The starting design is a 93-residue helical minibinder that lays its third helix across large ribosomal subunit protein uL23 from Thermosynechococcus vestitus.

Target sequence: MTKVQPRALADLIKRPIITEKATVLLENNQYTFDVDRRATKPQIKAAIEELFNVKVTAVNTYHLPPKERRVGRFVGRRPRYKRAIVTLAPDSKIVLFPEV

Starting binder sequence: SEEEIEKKIRKLLRYARRRLRKLRKEAKGLSKELRRRIRKAFRRVKRLKREVRRFFRKRGKKSRKVLLKIKEKLAKLFIKIRVLEKKVKKEQQ

Computed backbone of the complex, before any changes:
């Protein structure tokens, strides 16, 4: 049993990343997500496994550089989410869209 | 084809809205926060529907980058729906 409530874990996963670069990683059964910046690798693994009913074999994370924002003559910085690359077991797949 | 892609995306949006309608019914009497999140998800469906319409009715060359961003927003929507479904089930206990 996980030590973290499934509902709280699921809120850690913010959005999938579907860029051309991220799409190439799918060939290696690797999925890219933005996650809460405070999420740990075990939390991310548990969240993905609970949300999608899959087996996660690896989680790699990195912080994104702050995104510069301009408002008139002022420049501010906004903290970014953490990005996670999640590797699944060979027979596991994440289905992002339901088949309808 | 471009028409096939639009058709699939619109079908997915109708499905997302149907799941949200079920959640709204099930969330009657549950927390205000949960009901607010469901209303927010409905607004996301509406906004995304407008983005899809604008994208596919645009004349000239269509940006693949923008199409991928629409797909990301759609995927994010289904993640939020899964989260909401779990929260509604939990609060009903």
């Amino acid at each position: 049993m996980t030590k973290v409530q499934p509902r709280a874990l699921a809120d850690l996963i913010k959005r999938p990343i579907i860029t051309e670069k991220a799409t190439v990683l799918l060939e290696n059964n690797q999925y890219t997500f933005d996650v809460d910046r405070r999420a740990t690798k075990p939390q991310i693994k548990a969240a993905i496994e609970e949300l999608f009913n899959v087996k996660v074999t690896a989680v790699n994370t990195y912080h994104l550089p702050p995104k510069e924002r301009r408002v008139g003559r002022f420049v501010g910085r906004r903290p970014r989410y953490k990005r996670a690359i999640v590797t699944l077991a060979p027979d596991s797949k994440i289905v992002l869209f339901p088949e309808v | 084809s471009e028409e096939e892609i639009e058709k699939k995306i619109r079908k997915l949006l109708r499905y997302a809205r149907r799941r949200l309608r079920k959640l709204r019914k099930e969330a009657k009497g549950l927390s205000k926060e949960l009901r607010r999140r469901i209303r927010k998800a409905f607004r996301r469906v509406k906004r995304l529907k407008r983005e899809v319409r604008r994208f596919f009715r645009k004349r000239g060359k269509k940006s693949r980058k923008v199409l991928l961003k629409i797909k990301e927003k759609l995927a994010k929507l289904f993640i939020k729906i899964r989260v909401l479904e779990k929260k509604v089930k939990k609060e009903q206990q």

Along that helix, binder R64 and E72 form salt bridges with target E20 and R15, while binder I79 rests against target P16, F33 and F52. Binder K11, L12 and Y15, on the first helix, cover the target's tail around F97, P98 and V100.

All structures here are computed, and each change in binding is a model's assessment of the interface rather than a measurement. Each candidate is compared with the baseline, the best design so far.

The first candidate is R82K/K86E, on the third helix. Binder R82 hydrogen-bonds to the backbone of target L51 and touches target F52, while binder K86 lies against target E50 and L51. The predicted effect is negative. The new lysine keeps the hydrogen bond but leaves F52, and the glutamate only grazes the target, perhaps repelled by E50. Either change could be responsible.

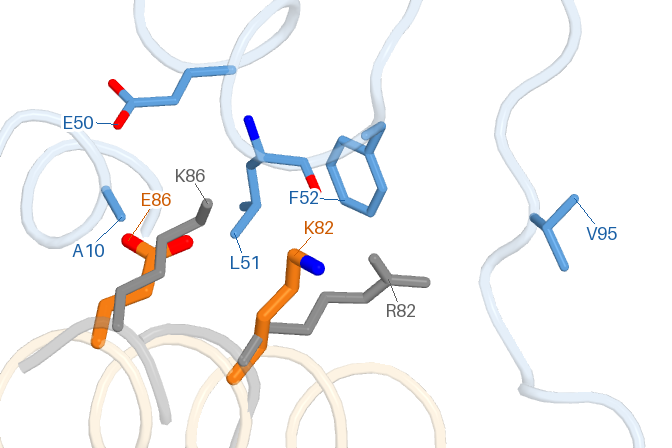
R82K/K86E near target E50, L51 and F52, with old side chains gray, new ones orange and target residues blue. Throughout, dashed lines are the polar contacts of just the one model drawn; the text goes by what most predictions agree on, which may be fewer bonds.

R82L changes that same hydrogen-bonding arginine alone. It underperforms in silico. Leucine packs against target L51 and F52, but its side chain cannot donate a hydrogen bond, and the added nonpolar contact apparently does not compensate.

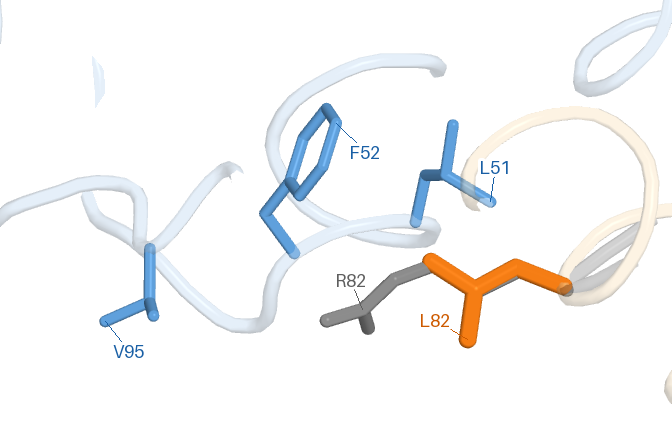
R82L beside target L51 and F52.

E72Q removes the charge from a binder residue that pairs with target R15, touches target I17 and I18, and hydrogen-bonds to the I18 backbone. The prediction is essentially unchanged, and the baseline stays. Glutamine retains only the hydrogen bond, suggesting that the salt bridge contributes little.

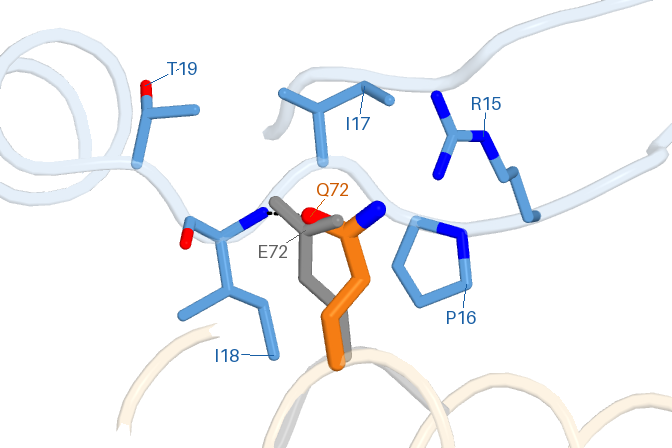
E72Q with target R15, I17 and I18.

E72Y puts an aromatic ring at the same site, next to target R15 and I18. This candidate is far less likely to bind, by the model, which finds no reliable placement for it. Since losing the charge was tolerated, bulk is the likelier problem.

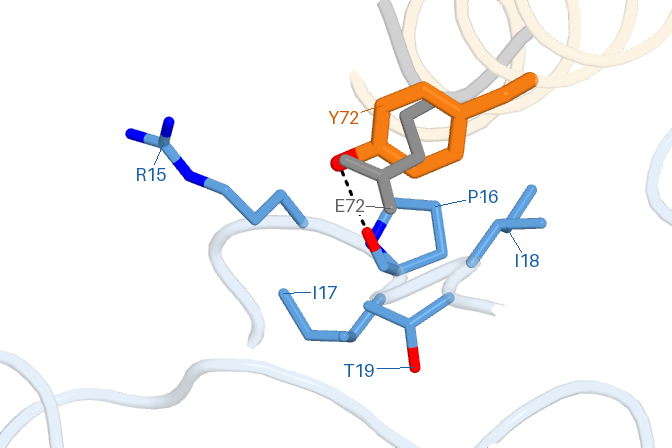
E72Y with target residues R15 through T19.

In L12K/K69Q/K86S, the binder gives up a leucine packed against the target's tail, a lysine near the like-charged target R15, and the lysine touching target E50 and L51. It comes out far behind in the prediction, with no dependable pose. A charge against nonpolar target F97, P98 and V100 is a plausible cause, though it is not tested alone.

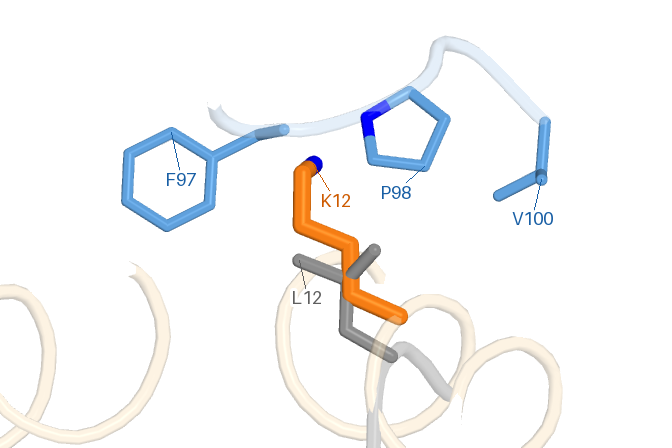
L12K with target F97, P98 and V100.

I79F/K86Y introduces rings in place of the isoleucine on target P16, F33 and F52 and the lysine on target E50 and L51. The pair is predicted to strengthen binding greatly and becomes the baseline. Binder F79 spreads across target I13 through P16, L51 and F52. Binder Y86 packs against target A10, E50 and L51 and hydrogen-bonds to E50. Fuller coverage of this surface probably explains the gain, although the rings' shares cannot be separated. Binder E72 loses its salt bridge along the way.

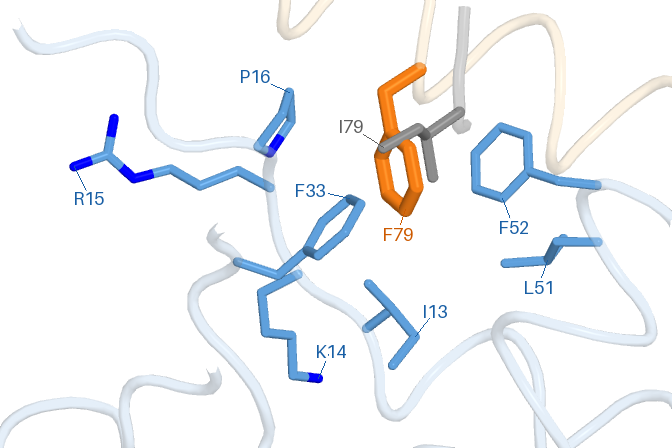
I79F with target I13 through P16, F33, L51 and F52.

K76E reverses the charge of a binder residue lying against target R15. It outperforms the baseline in silico and is carried forward. Glutamate touches the same arginine without a distinct salt bridge, so the benefit likely comes from a better electrostatic match between the surfaces.

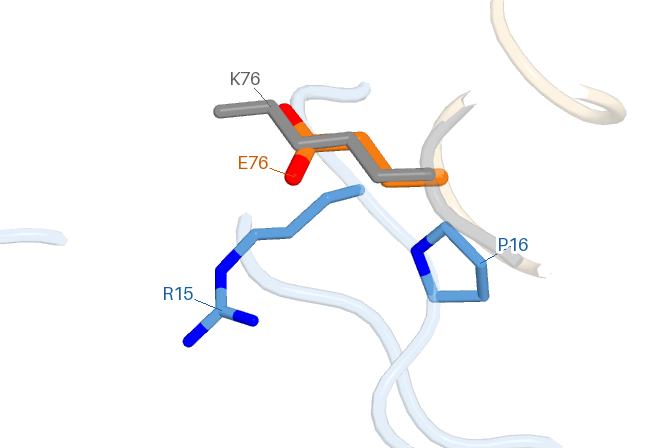
K76E beside target R15 and P16.

Next comes K71M/E72G/K87Y. Binder K71 skims target I18 and F97, binder E72 rests on I18, and binder K87 bonds to the backbone of target R7 and pairs with target D11. The predicted effect is positive, and all three substitutions join the baseline. Methionine settles on F97, while glycine hardly reaches I18. Tyrosine keeps the backbone bond, packs against R7 and D11, and hydrogen-bonds to D11. Binder K80 also gains a hydrogen bond to the backbone of target K14. Closer packing may be the reason, but no single substitution can take the credit.

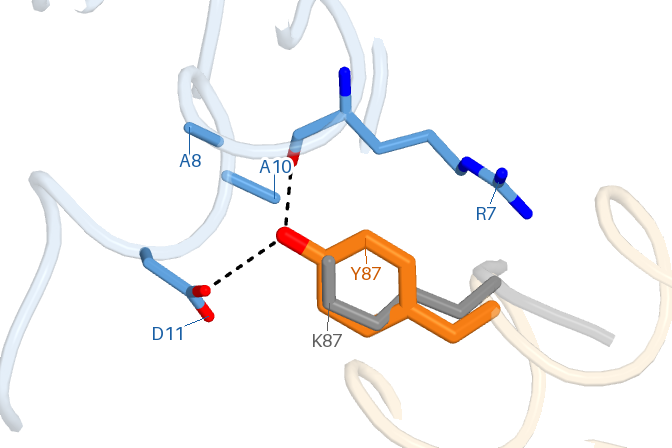
K87Y with target R7, A10 and D11.

K8R/M71L alters a first-helix lysine with no lasting target contact and the methionine on target F97. Predicted binding stays about level, so neither is adopted. The arginine also makes no stable contact, and leucine only brushes target I18 and F97, suggesting that methionine's packing is not essential.

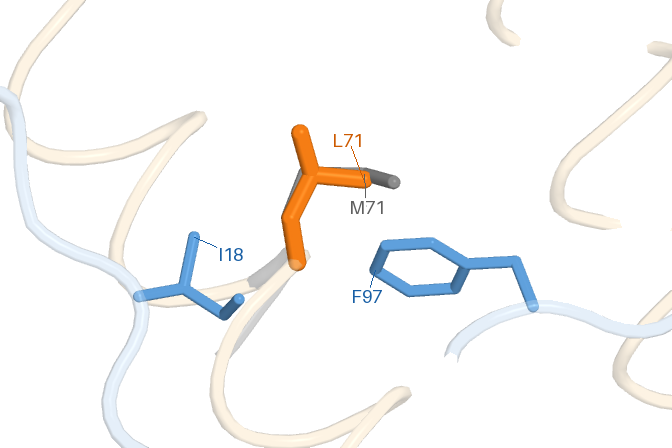
M71L near target I18 and F97.

K89A trims a third-helix lysine that does not consistently touch the target. The model sees little difference, and the baseline holds. Alanine likewise stays out of the interface.

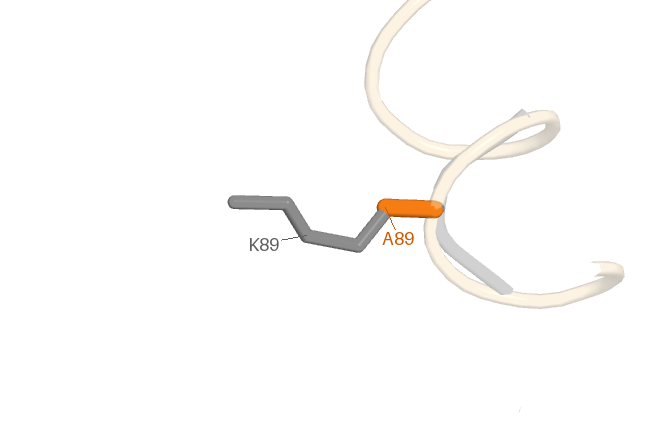
K89A, with no target residue close enough to be drawn.

L12M/A75F/F79K changes the leucine on the target's tail, the alanine against target I18 and F97, and the phenylalanine spanning target P16, F33 and F52. It is predicted to weaken binding severely, and no credible pose emerges. Lysine may bury a charge at position 79, and a ring may overfill the space at 75, but these effects remain entangled.

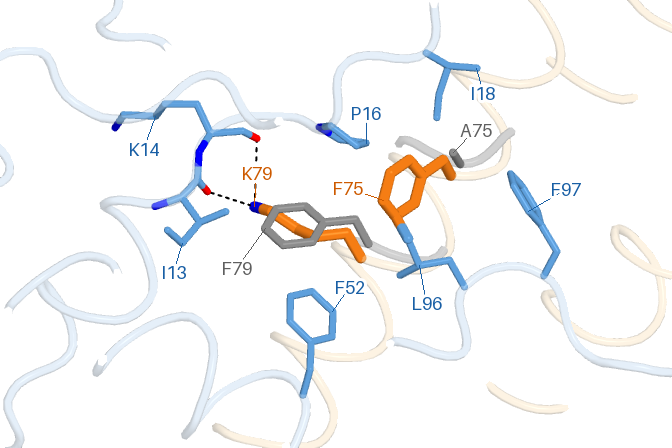
F79K and A75F with target P16, I18, F52 and F97.

R37L/E76W/F79I replaces the second-helix arginine paired with target D11, the glutamate on target R15, and the same central phenylalanine. The candidate underperforms by a wide margin in silico. Leucine makes no lasting contact, and isoleucine reaches only target P16 and F52. Tryptophan packs on target R15 and P16 and bonds to the backbone of target K14, while binder K80 loses its own bond there. These new contacts seem unable to offset the lost packing and negative charge, together with the broken salt bridge.

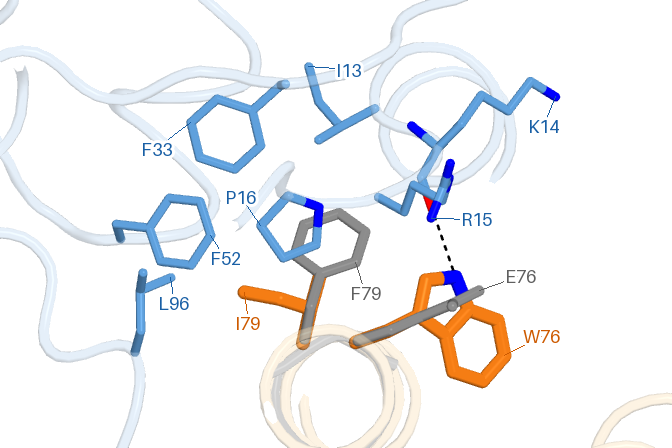
F79I and E76W with target K14, R15, P16 and F52.

R82Y/Y86V exchanges the arginine bonded to the backbone of target L51 and the tyrosine on target A10, E50 and L51. It comes out behind in the prediction. Binder Y82 preserves the backbone bond and packs against target L51 and F52, whereas valine falls short of the target. That points toward the loss of Y86, without isolating it.

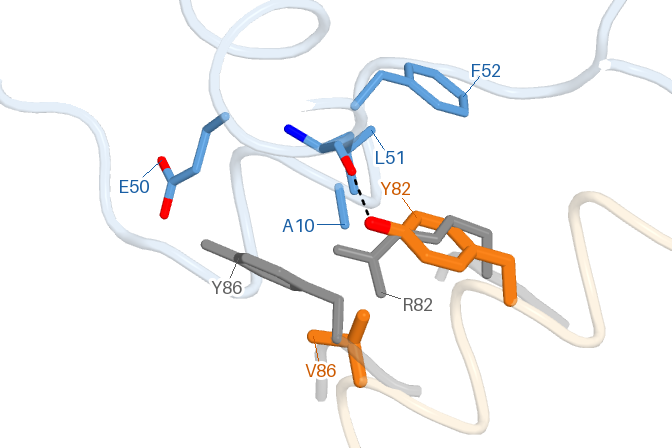
R82Y/Y86V with target A10, E50, L51 and F52.

R37L/R64I/A75L removes the arginines paired with target D11 and E20 and enlarges the alanine on target I18 and F97. The predicted effect is strongly negative. Neither arginine's replacement holds a contact. Binder L75 extends to target P16 and L96, but binder L68 leaves target E20 and binder K80 loses its hydrogen bond. The missing salt bridges, a wedging effect of the larger side chain, or both could account for this.

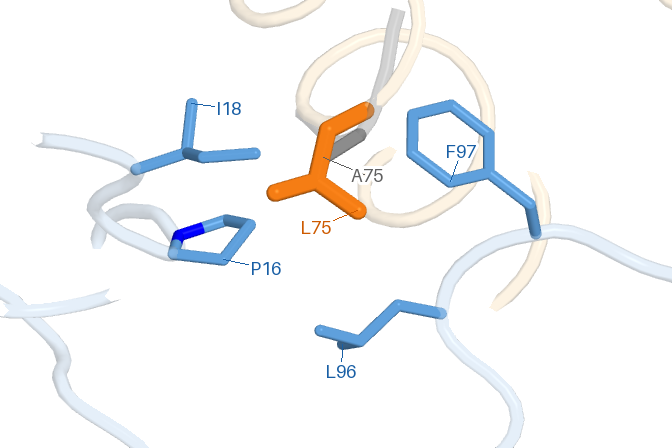
A75L with target P16, I18, L96 and F97.

F79V/K80D shrinks the ring spanning target I13 through P16, F33, L51 and F52, and replaces the lysine bonded to the backbone of target K14. By the model, it is less likely to bind. Valine touches only P16 and F52, and aspartate scarcely meets K14 and cannot donate the hydrogen bond. Both losses may contribute.

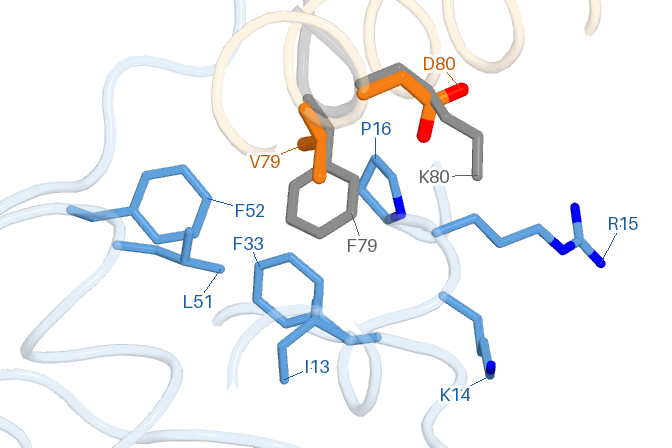
F79V/K80D with target K14, P16, F33 and F52.

M71L/F79I/Y87M substitutes the methionine on target F97, the central phenylalanine, and the tyrosine bonded to target R7 and D11. It falls far behind in the prediction. Leucine still packs on F97, but isoleucine covers only target P16, F33 and F52, and the new methionine shifts to target P6 without either hydrogen bond. Because M71L was tolerated earlier, the missing rings are the likelier cause.

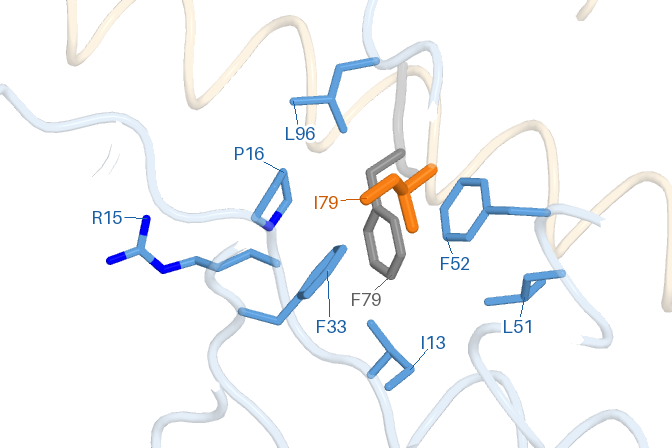
F79I with target I13, P16, F33, L51 and F52.

The best design overall carries K71M/E72G/K76E/I79F/K86Y/K87Y. It is predicted to bind far more strongly than the starting design, and the model is confident in its interface.

Final binder sequence: SEEEIEKKIRKLLRYARRRLRKLRKEAKGLSKELRRRIRKAFRRVKRLKREVRRFFRKRGKKSRKVLLKIMGKLAELFFKIRVLEYYVKKEQQ

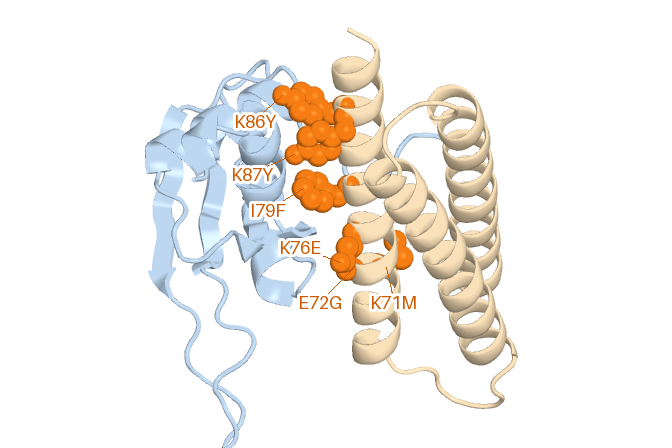
The final complex, with the target pale blue, the binder pale orange and the side chains that differ from the start as orange spheres.

Against this target, the predictions favor a helix bearing aromatic side chains: phenylalanine at binder position 79 over target P16, F33 and F52, and tyrosines at 86 and 87 that both pack and hydrogen-bond near target E50 and D11. This support comes from combined substitutions. Single substitutions favor glutamate over lysine at binder position 76, beside target R15, and hydrogen-bonding arginine over leucine at 82, beside target L51.

More tentatively, the predictions favor keeping binder L12 on the target's nonpolar tail, a small residue at binder position 75, and binder R37 and R64 opposite target D11 and E20. Binder positions 8, 71 and 89 tolerate the changes tried, and 72 needs no charge. The features to avoid are a bulky ring at 72 and, judging from the combinations, smaller or charged side chains at 79 and lysine at 12.